The target is a PSMD12/CSN4-like N-terminal domain-containing protein from Tetrapoda, and the starting design is a 63-residue minibinder that rests two helices against it.

Target: MPFQYRQILEKALQLPGPEQLEALKAFVEAMVNENVSLVISRQLLTDFCTHLPSLPDGIAKEIYHFTLEKIQPRVISFEEQVASIRQHLATIYEKEEDWRNAALVLVGIPLETGQKLKRVN

Starting design: HRRRRRRRRRRRRRRIRRQWFLAYQFVRRQLRFIRRHGLSGDDRHQVRVRKRQLVEQLEQALD

This is the structural model for those sequences.
């Protein structure tokens, strides 16, 4: 099942601009569909996000925001992915010197569970 | 007269932009601090305190 999403992603990344945006949005919806296991969704979303920096910043921003919107009801299940997405959004806004949006996206990084940041004996 | 209005608007925009720049830098520093300290349970209280400070800083930048 995960290999089908990778094939779709590769095809979508090769599409011309307006078609690419729509295809990537559809890909996001498929990856985070409630019928997909959470483990698979995390793996696919992590891989998906490694490809977004190669896209024009305008398209990447739209896809990052769309992804955050779609996983927002389950953000606790996607904490690592949300943190990564928001950090990448911040770098895009920093390049644009859009300090307001850069700050706002970083503030939204979920830190309450601290799973990756905890190092306890 | 009209030039004074334009100068005042530009100074205000630069001040607001600088406030957001400082807010962004502050948020970045807090996140770096949290990552570096590899946090225990006590550090969750520190995270909550720093997040509250972030909100306060952003509110100041908006006003």
């Amino acid at each position: 099942m995960p290999f089908q999403y990778r094939q779709i992603l590769e095809k979508a990344l090769q599409l011309p601009g307006p078609e690419q945006l729509e295809a990537l949005k559809a890909f996001v919806e498929a990856m985070v569909n409630e019928n997909v296991s959470l483990v698979i969704s995390r793996q696919l979303l992590t891989d998906f996000c490694t490809h977004l920096p190669s896209l024009p910043d305008g398209i990447a921003k739209e896809i990052y925001h769309f992804t955050l919107e779609k996983i927002q009801p389950r953000v606790i299940s996607f904490e690592e992915q949300v943190a990564s997405i928001r950090q990448h959004l911040a770098t895009i806004y920093e390049k644009e010197e859009d300090w307001r949006n850069a700050a706002l996206v970083l503030v939204g990084i979920p830190l309450e569970t601290g799973q990756k940041l905890k190092r306890v004996n | 007269h009209r030039r004074r209005r334009r100068r005042r608007r530009r100074r205000r925009r630069r001040r607001i932009r600088r406030q957001w720049f400082l807010a962004y830098q502050f948020v970045r520093r807090q996140l770096r601090f949290i990552r570096r300290h590899g946090l225990s349970g006590d550090d969750r209280h520190q995270v909550r305190v720093r997040k509250r400070q972030l909100v306060e800083q952003l509110e100041q930048a908006l006003d």

The binder's first helix lays W20, F21 and Y24 around target W99, and its second touches target V107 and L111. Residues numbered above 63 always belong to the target. All structures and effects on binding are computed predictions, not measurements.

## Mutant 1

In the first helix, V27 touches target L106 and V107; in the second, L62 grazes R100. Do V27->T and L62->E push predicted affinity up or down?

Result: Up, making this the running best. The binder shifts, T27 keeps both contacts, and E62 forms a salt bridge with R100. That charge pairing plausibly helps, though neither mutation is tested alone.

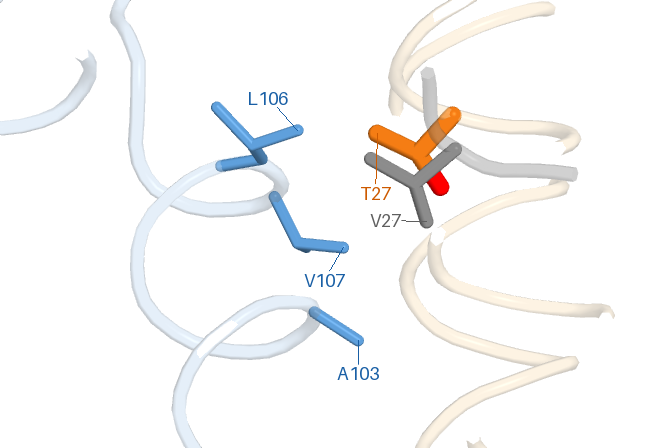
V27->T beside target A103, L106 and V107, with the old side chain gray, the new orange and target residues blue. Dashes in these pictures mark polar contacts in a single prediction; only those that persist from model to model count as bonds in the text.

## Mutant 2

R28 pairs with target E94 and touches L106, I34 grazes L111, and V55 meets L104 and V107. Following R28->Y, I34->M and V55->M, how does binding compare with the running best?

Result: It is predicted to be far worse. No reliable pose emerges, so blaming the lost charge at 28 is only an inference.

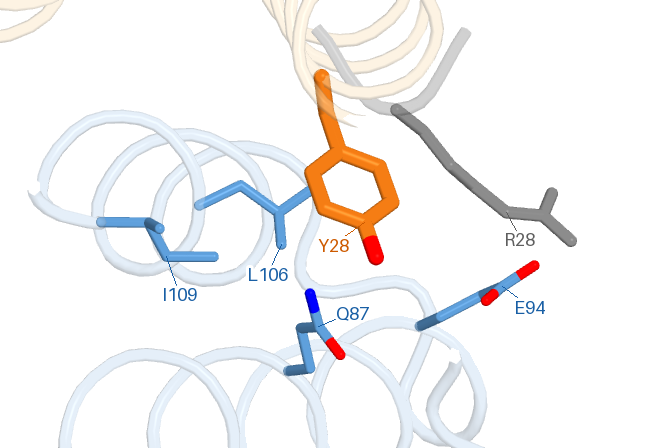
R28->Y, overlaid on the earlier pose, near target E94 and L106.

## Mutant 3

F21 lies against target W99, I34 skims L111, and V55 touches L104 and V107. Are F21->R, I34->V and V55->I enhancing, neutral or detrimental for predicted affinity?

Result: Neutral, and they are not kept. In a shifted pose, R21 still meets W99, V34 loses contact, and I55 touches A103 and V107. Position 21 apparently need not be aromatic.

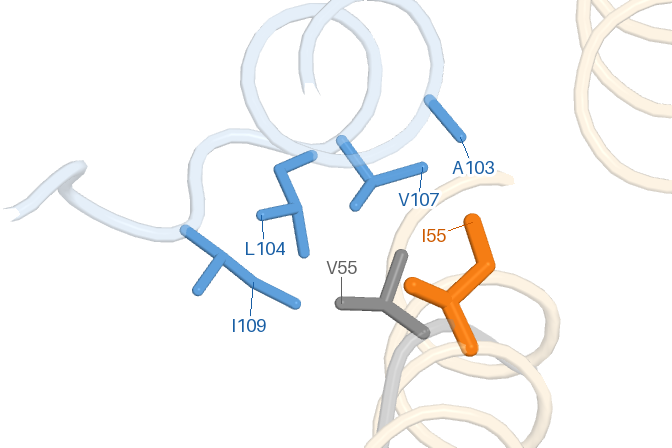
V55->I near target A103, L104 and V107, with the old binder overlaid on the new pose.

## Mutant 4

Y24 hydrogen-bonds to target E94 amid W99, A102, A103 and L106. V47 touches L111, and R48 pairs with E112. Do Y24->F, V47->I and R48->K raise or lower predicted affinity?

Result: They lower it sharply, leaving no dependable pose. Phenylalanine lacks the hydroxyl that bonds to E94, but its share of the loss is unknown.

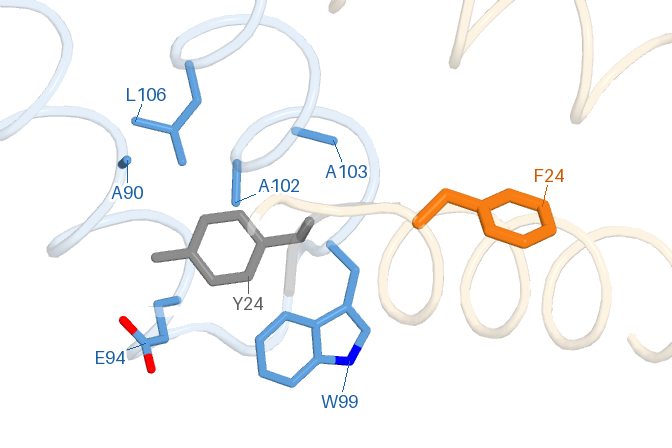
Y24->F, overlaid on the earlier pose, near target E94, W99 and L106.

## Mutant 5

R28 bridges to target E94, I34 brushes L111, and R36 sits near the similarly charged R119. After R28->V, I34->V and R36->S, how does the binder compare?

Result: It is predicted to bind far worse. The pose shifts, V28 and V34 only graze L106 and L111 respectively, and S36 has no lasting contact. Losing the E94 salt bridge probably outweighs any relief from repulsion.

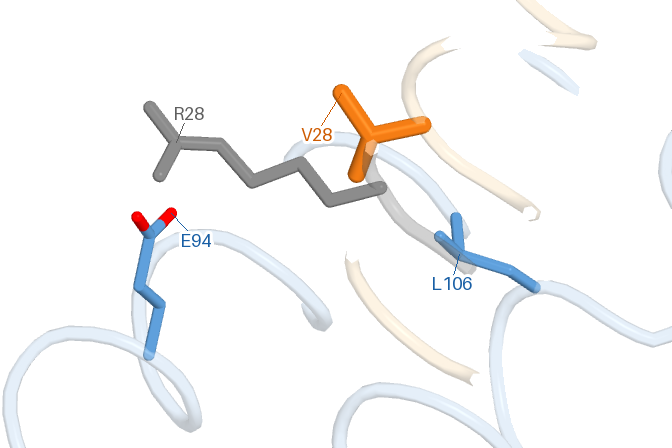
R28->V beside target E94 and L106.

## Mutant 6

F21 contacts target W99, while R28 reaches E94 and L106. Classify the predicted effect of F21->Y and R28->F: enhancing, neutral or detrimental?

Result: Strongly detrimental. Y21 keeps W99 and F28 keeps L106, but the salt bridge disappears. Nonpolar packing at 28 seems a poor substitute for charge.

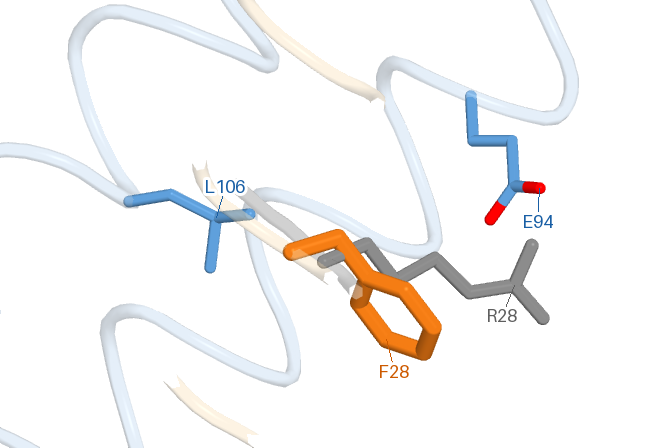
R28->F beside target E94 and L106.

## Mutant 7

T27 touches target L106 and V107, R36 lies near R119, and R44 hydrogen-bonds to the L111 backbone. Which way do T27->N, R36->Y and R44->F move predicted affinity?

Result: Far down. N27 bonds to the A103 backbone but leaves V107, Y36 has no steady partner, and F44 rests on L111 and E112. Phenylalanine cannot replace arginine's hydrogen bond to this loop, which may contribute.

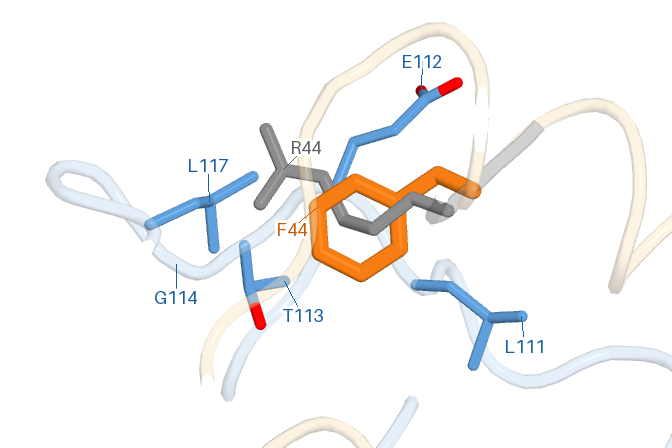
R44->F near target L111, E112 and G114.

## Mutant 8

R3 has no steady target contact, Y24 bonds to E94, and R48 pairs with E112. Following R3->H, Y24->F and R48->K, how does binding compare?

Result: It is predicted to be far worse, with no trustworthy pose. Sharing Y24->F and R48->K with mutant 4 suggests that this running best tolerates the pair poorly.

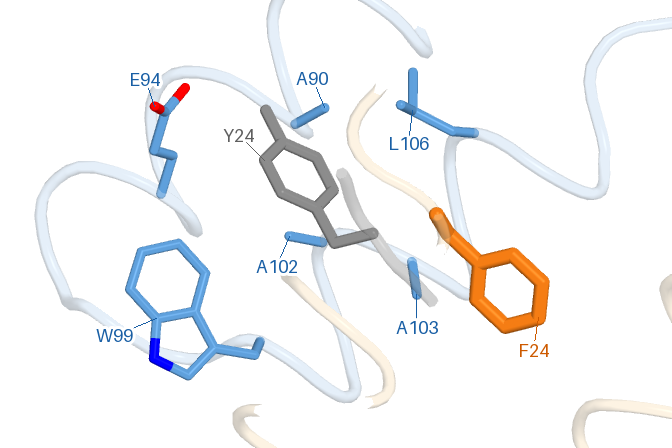
Y24->F, overlaid on the earlier pose, among target E94, A102 and A103.

## Mutant 9

Y24 bonds to target E94, R36 neighbors R119, and E62 pairs with R100. Are Y24->F, R36->T and E62->A enhancing, neutral or detrimental for predicted affinity?

Result: Detrimental. F24 preserves the ring's packing, while T36 and A62 make no steady contacts. The missing hydrogen bond and salt bridge are both plausible causes.

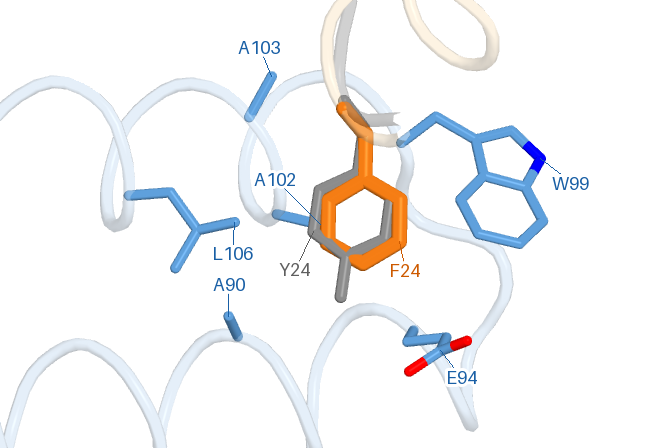
Y24->F among target E94, W99 and L106.

## Mutant 10

F21 touches target W99, A23 grazes A103, and R35 lies against L117, K118 and R119. Do F21->H, A23->L and R35->A push predicted affinity up or down?

Result: Up, and all three are carried forward. H21 keeps W99, L23 reaches A103 and V107, and A35 loses contact. Added nonpolar packing and less repulsion from R119 may both help.

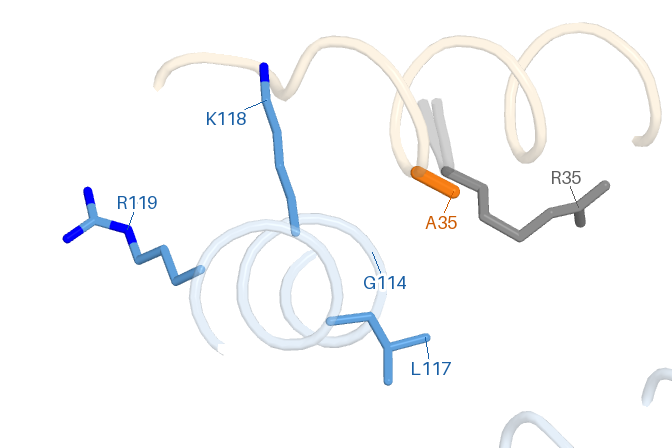
R35->A near target L117, K118 and R119.

## Mutant 11

W20 spans target W99, R100, A103 and L104; R48 pairs with E112, and E59 with R100. After W20->Q, R48->K and E59->W, how does the binder compare with the running best?

Result: It is predicted to bind far worse and cannot be placed reliably. Losing tryptophan's broad surface at 20 is a likely cost, although the other mutations may matter too.

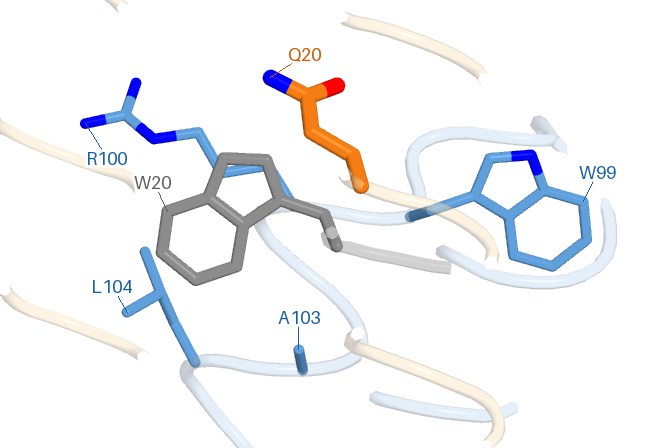
W20->Q near target W99, R100, A103 and L104.

## Mutant 12

L31 touches target L106 and I109, while G38, in the binder's loop, has no steady partner. Classify the predicted effect of L31->F and G38->Q: enhancing, neutral or detrimental?

Result: Detrimental. F31 keeps both contacts and adds G114, and Q38 remains unengaged, so the contacts do not explain the drop.

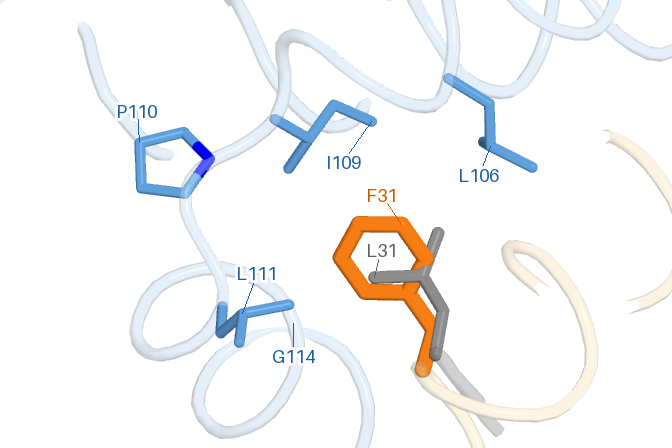
L31->F near target L106, I109 and G114.

## Mutant 13

F26 has no steady target contact, L31 meets L106 and I109, and E59 pairs with R100. Do F26->Y, L31->V and E59->Y raise or lower predicted affinity?

Result: They raise it, giving a new running best. Y26 stays unengaged, V31 meets Q87 and L117, and Y59 only skims R100 and L104. A smaller residue at 31 may fit better, but with a salt bridge and some packing lost, the explanation is uncertain.

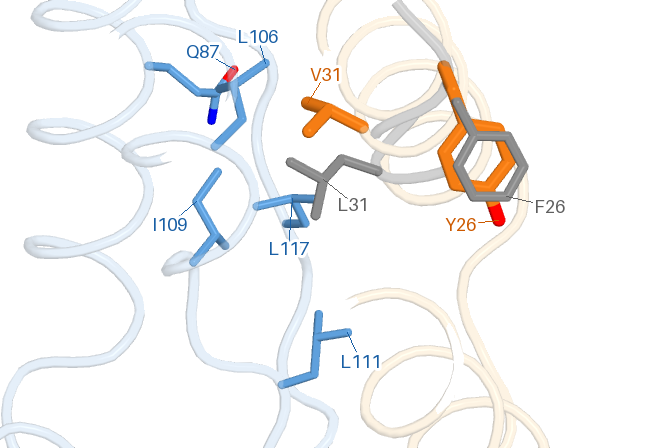
L31->V and F26->Y, with target Q87, L106, I109 and L117.

## Mutant 14

Y24 and R28 both engage target E94, and I34 now rests on L111 and L117. Following Y24->I, R28->K and I34->V, how does binding compare?

Result: It is predicted to be far worse. K28 keeps the salt bridge and V34 its packing, but I24 loses E94, and binder R17 loses its bonds to E97. Removing the ring at 24 may unsettle this patch.

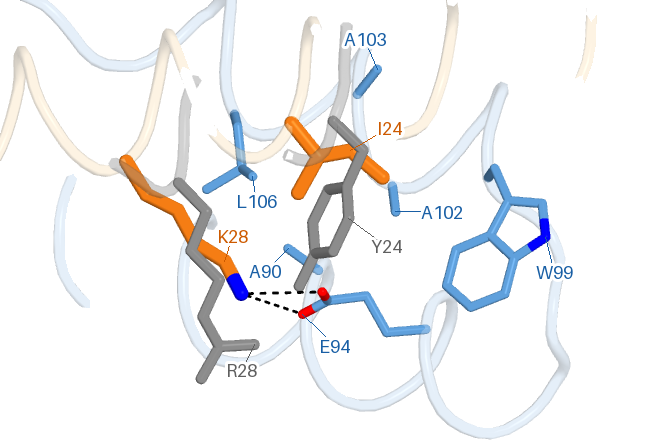
Y24->I and R28->K near target E94, W99 and L106.

## Mutant 15

R29 has no steady partner, K51 hydrogen-bonds to the backbone of target V107, and E62 pairs with R100. Are R29->N, K51->A and E62->A enhancing, neutral or detrimental for predicted affinity?

Result: Strongly detrimental. A51 merely brushes V107, N29 and A62 make no lasting contact, and binder V47 leaves L111. The second helix loses two polar anchors, which probably explains the decline.

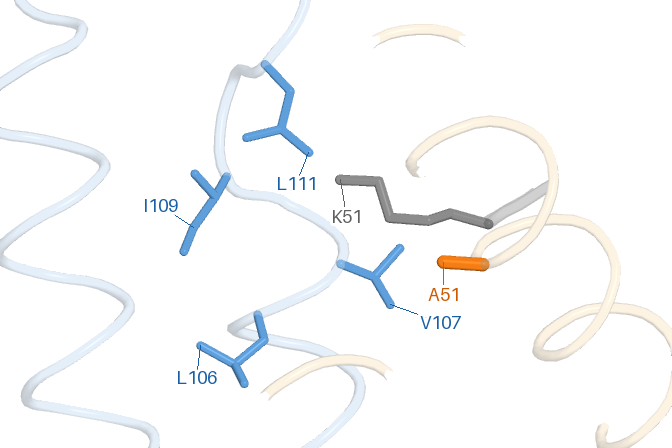
K51->A near target L106, V107 and I109.

## Mutant 16

Y24 bonds to target E94, T27 touches L106, and R48 now only grazes L111 and E112. Which way do Y24->F, T27->V and R48->K move predicted affinity?

Result: Neither direction, it seems, and they are not kept. F24 retains its packing, V27 adds V107, and K48 bridges to E112. These gains may offset the lost hydrogen bond; the cost of Y24->F with R48->K appears to depend on the surrounding sequence.

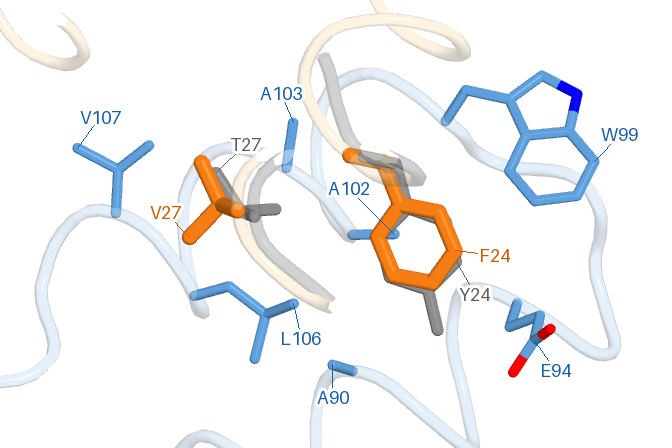
Y24->F and T27->V near target E94, W99, L106 and V107.

## What the target wants

The best design is mutant 13, which also inherits the mutations of mutants 1 and 10. It has a confidently modelled interface and is predicted to bind far better than the start.

Final design: HRRRRRRRRRRRRRRIRRQWHLLYQYTRRQVRFIARHGLSGDDRHQVRVRKRQLVEQLYQAED

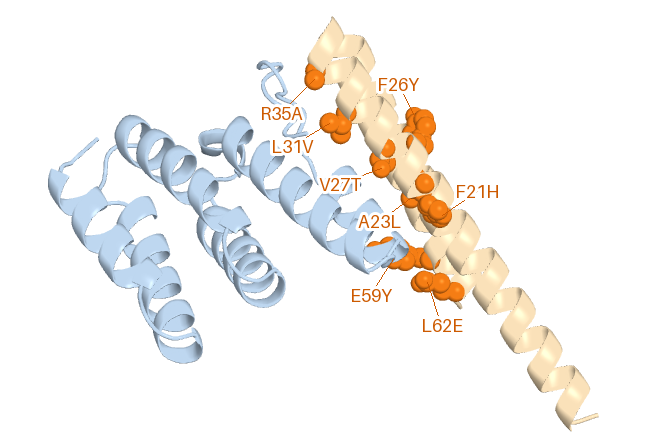
The final complex, with the target pale blue, the binder pale orange and side chains that differ from the start as orange spheres.

Because the mutations come in groups, each position's role is inferred. In the binder's first helix, the predictions favor large aromatics at 20 and 24, covering target W99 and A103, and a positive charge at 28 facing E94. Tyrosine is the safer choice at 24, though phenylalanine passes in one setting. Position 21 is permissive, and the favored combinations include leucine at 23, valine at 31 and alanine at 35, near the target's basic loop.

In the second helix, the predictions favor R44 and K51 donating hydrogen bonds to the target backbone at L111 and V107, nonpolar residues at 47 and 55, and an acid at 62 opposite R100. They disfavor combinations that remove the rings at 20 or 24, neutralize 28, enlarge 31, or strip the polar anchors at 44, 51 and 62.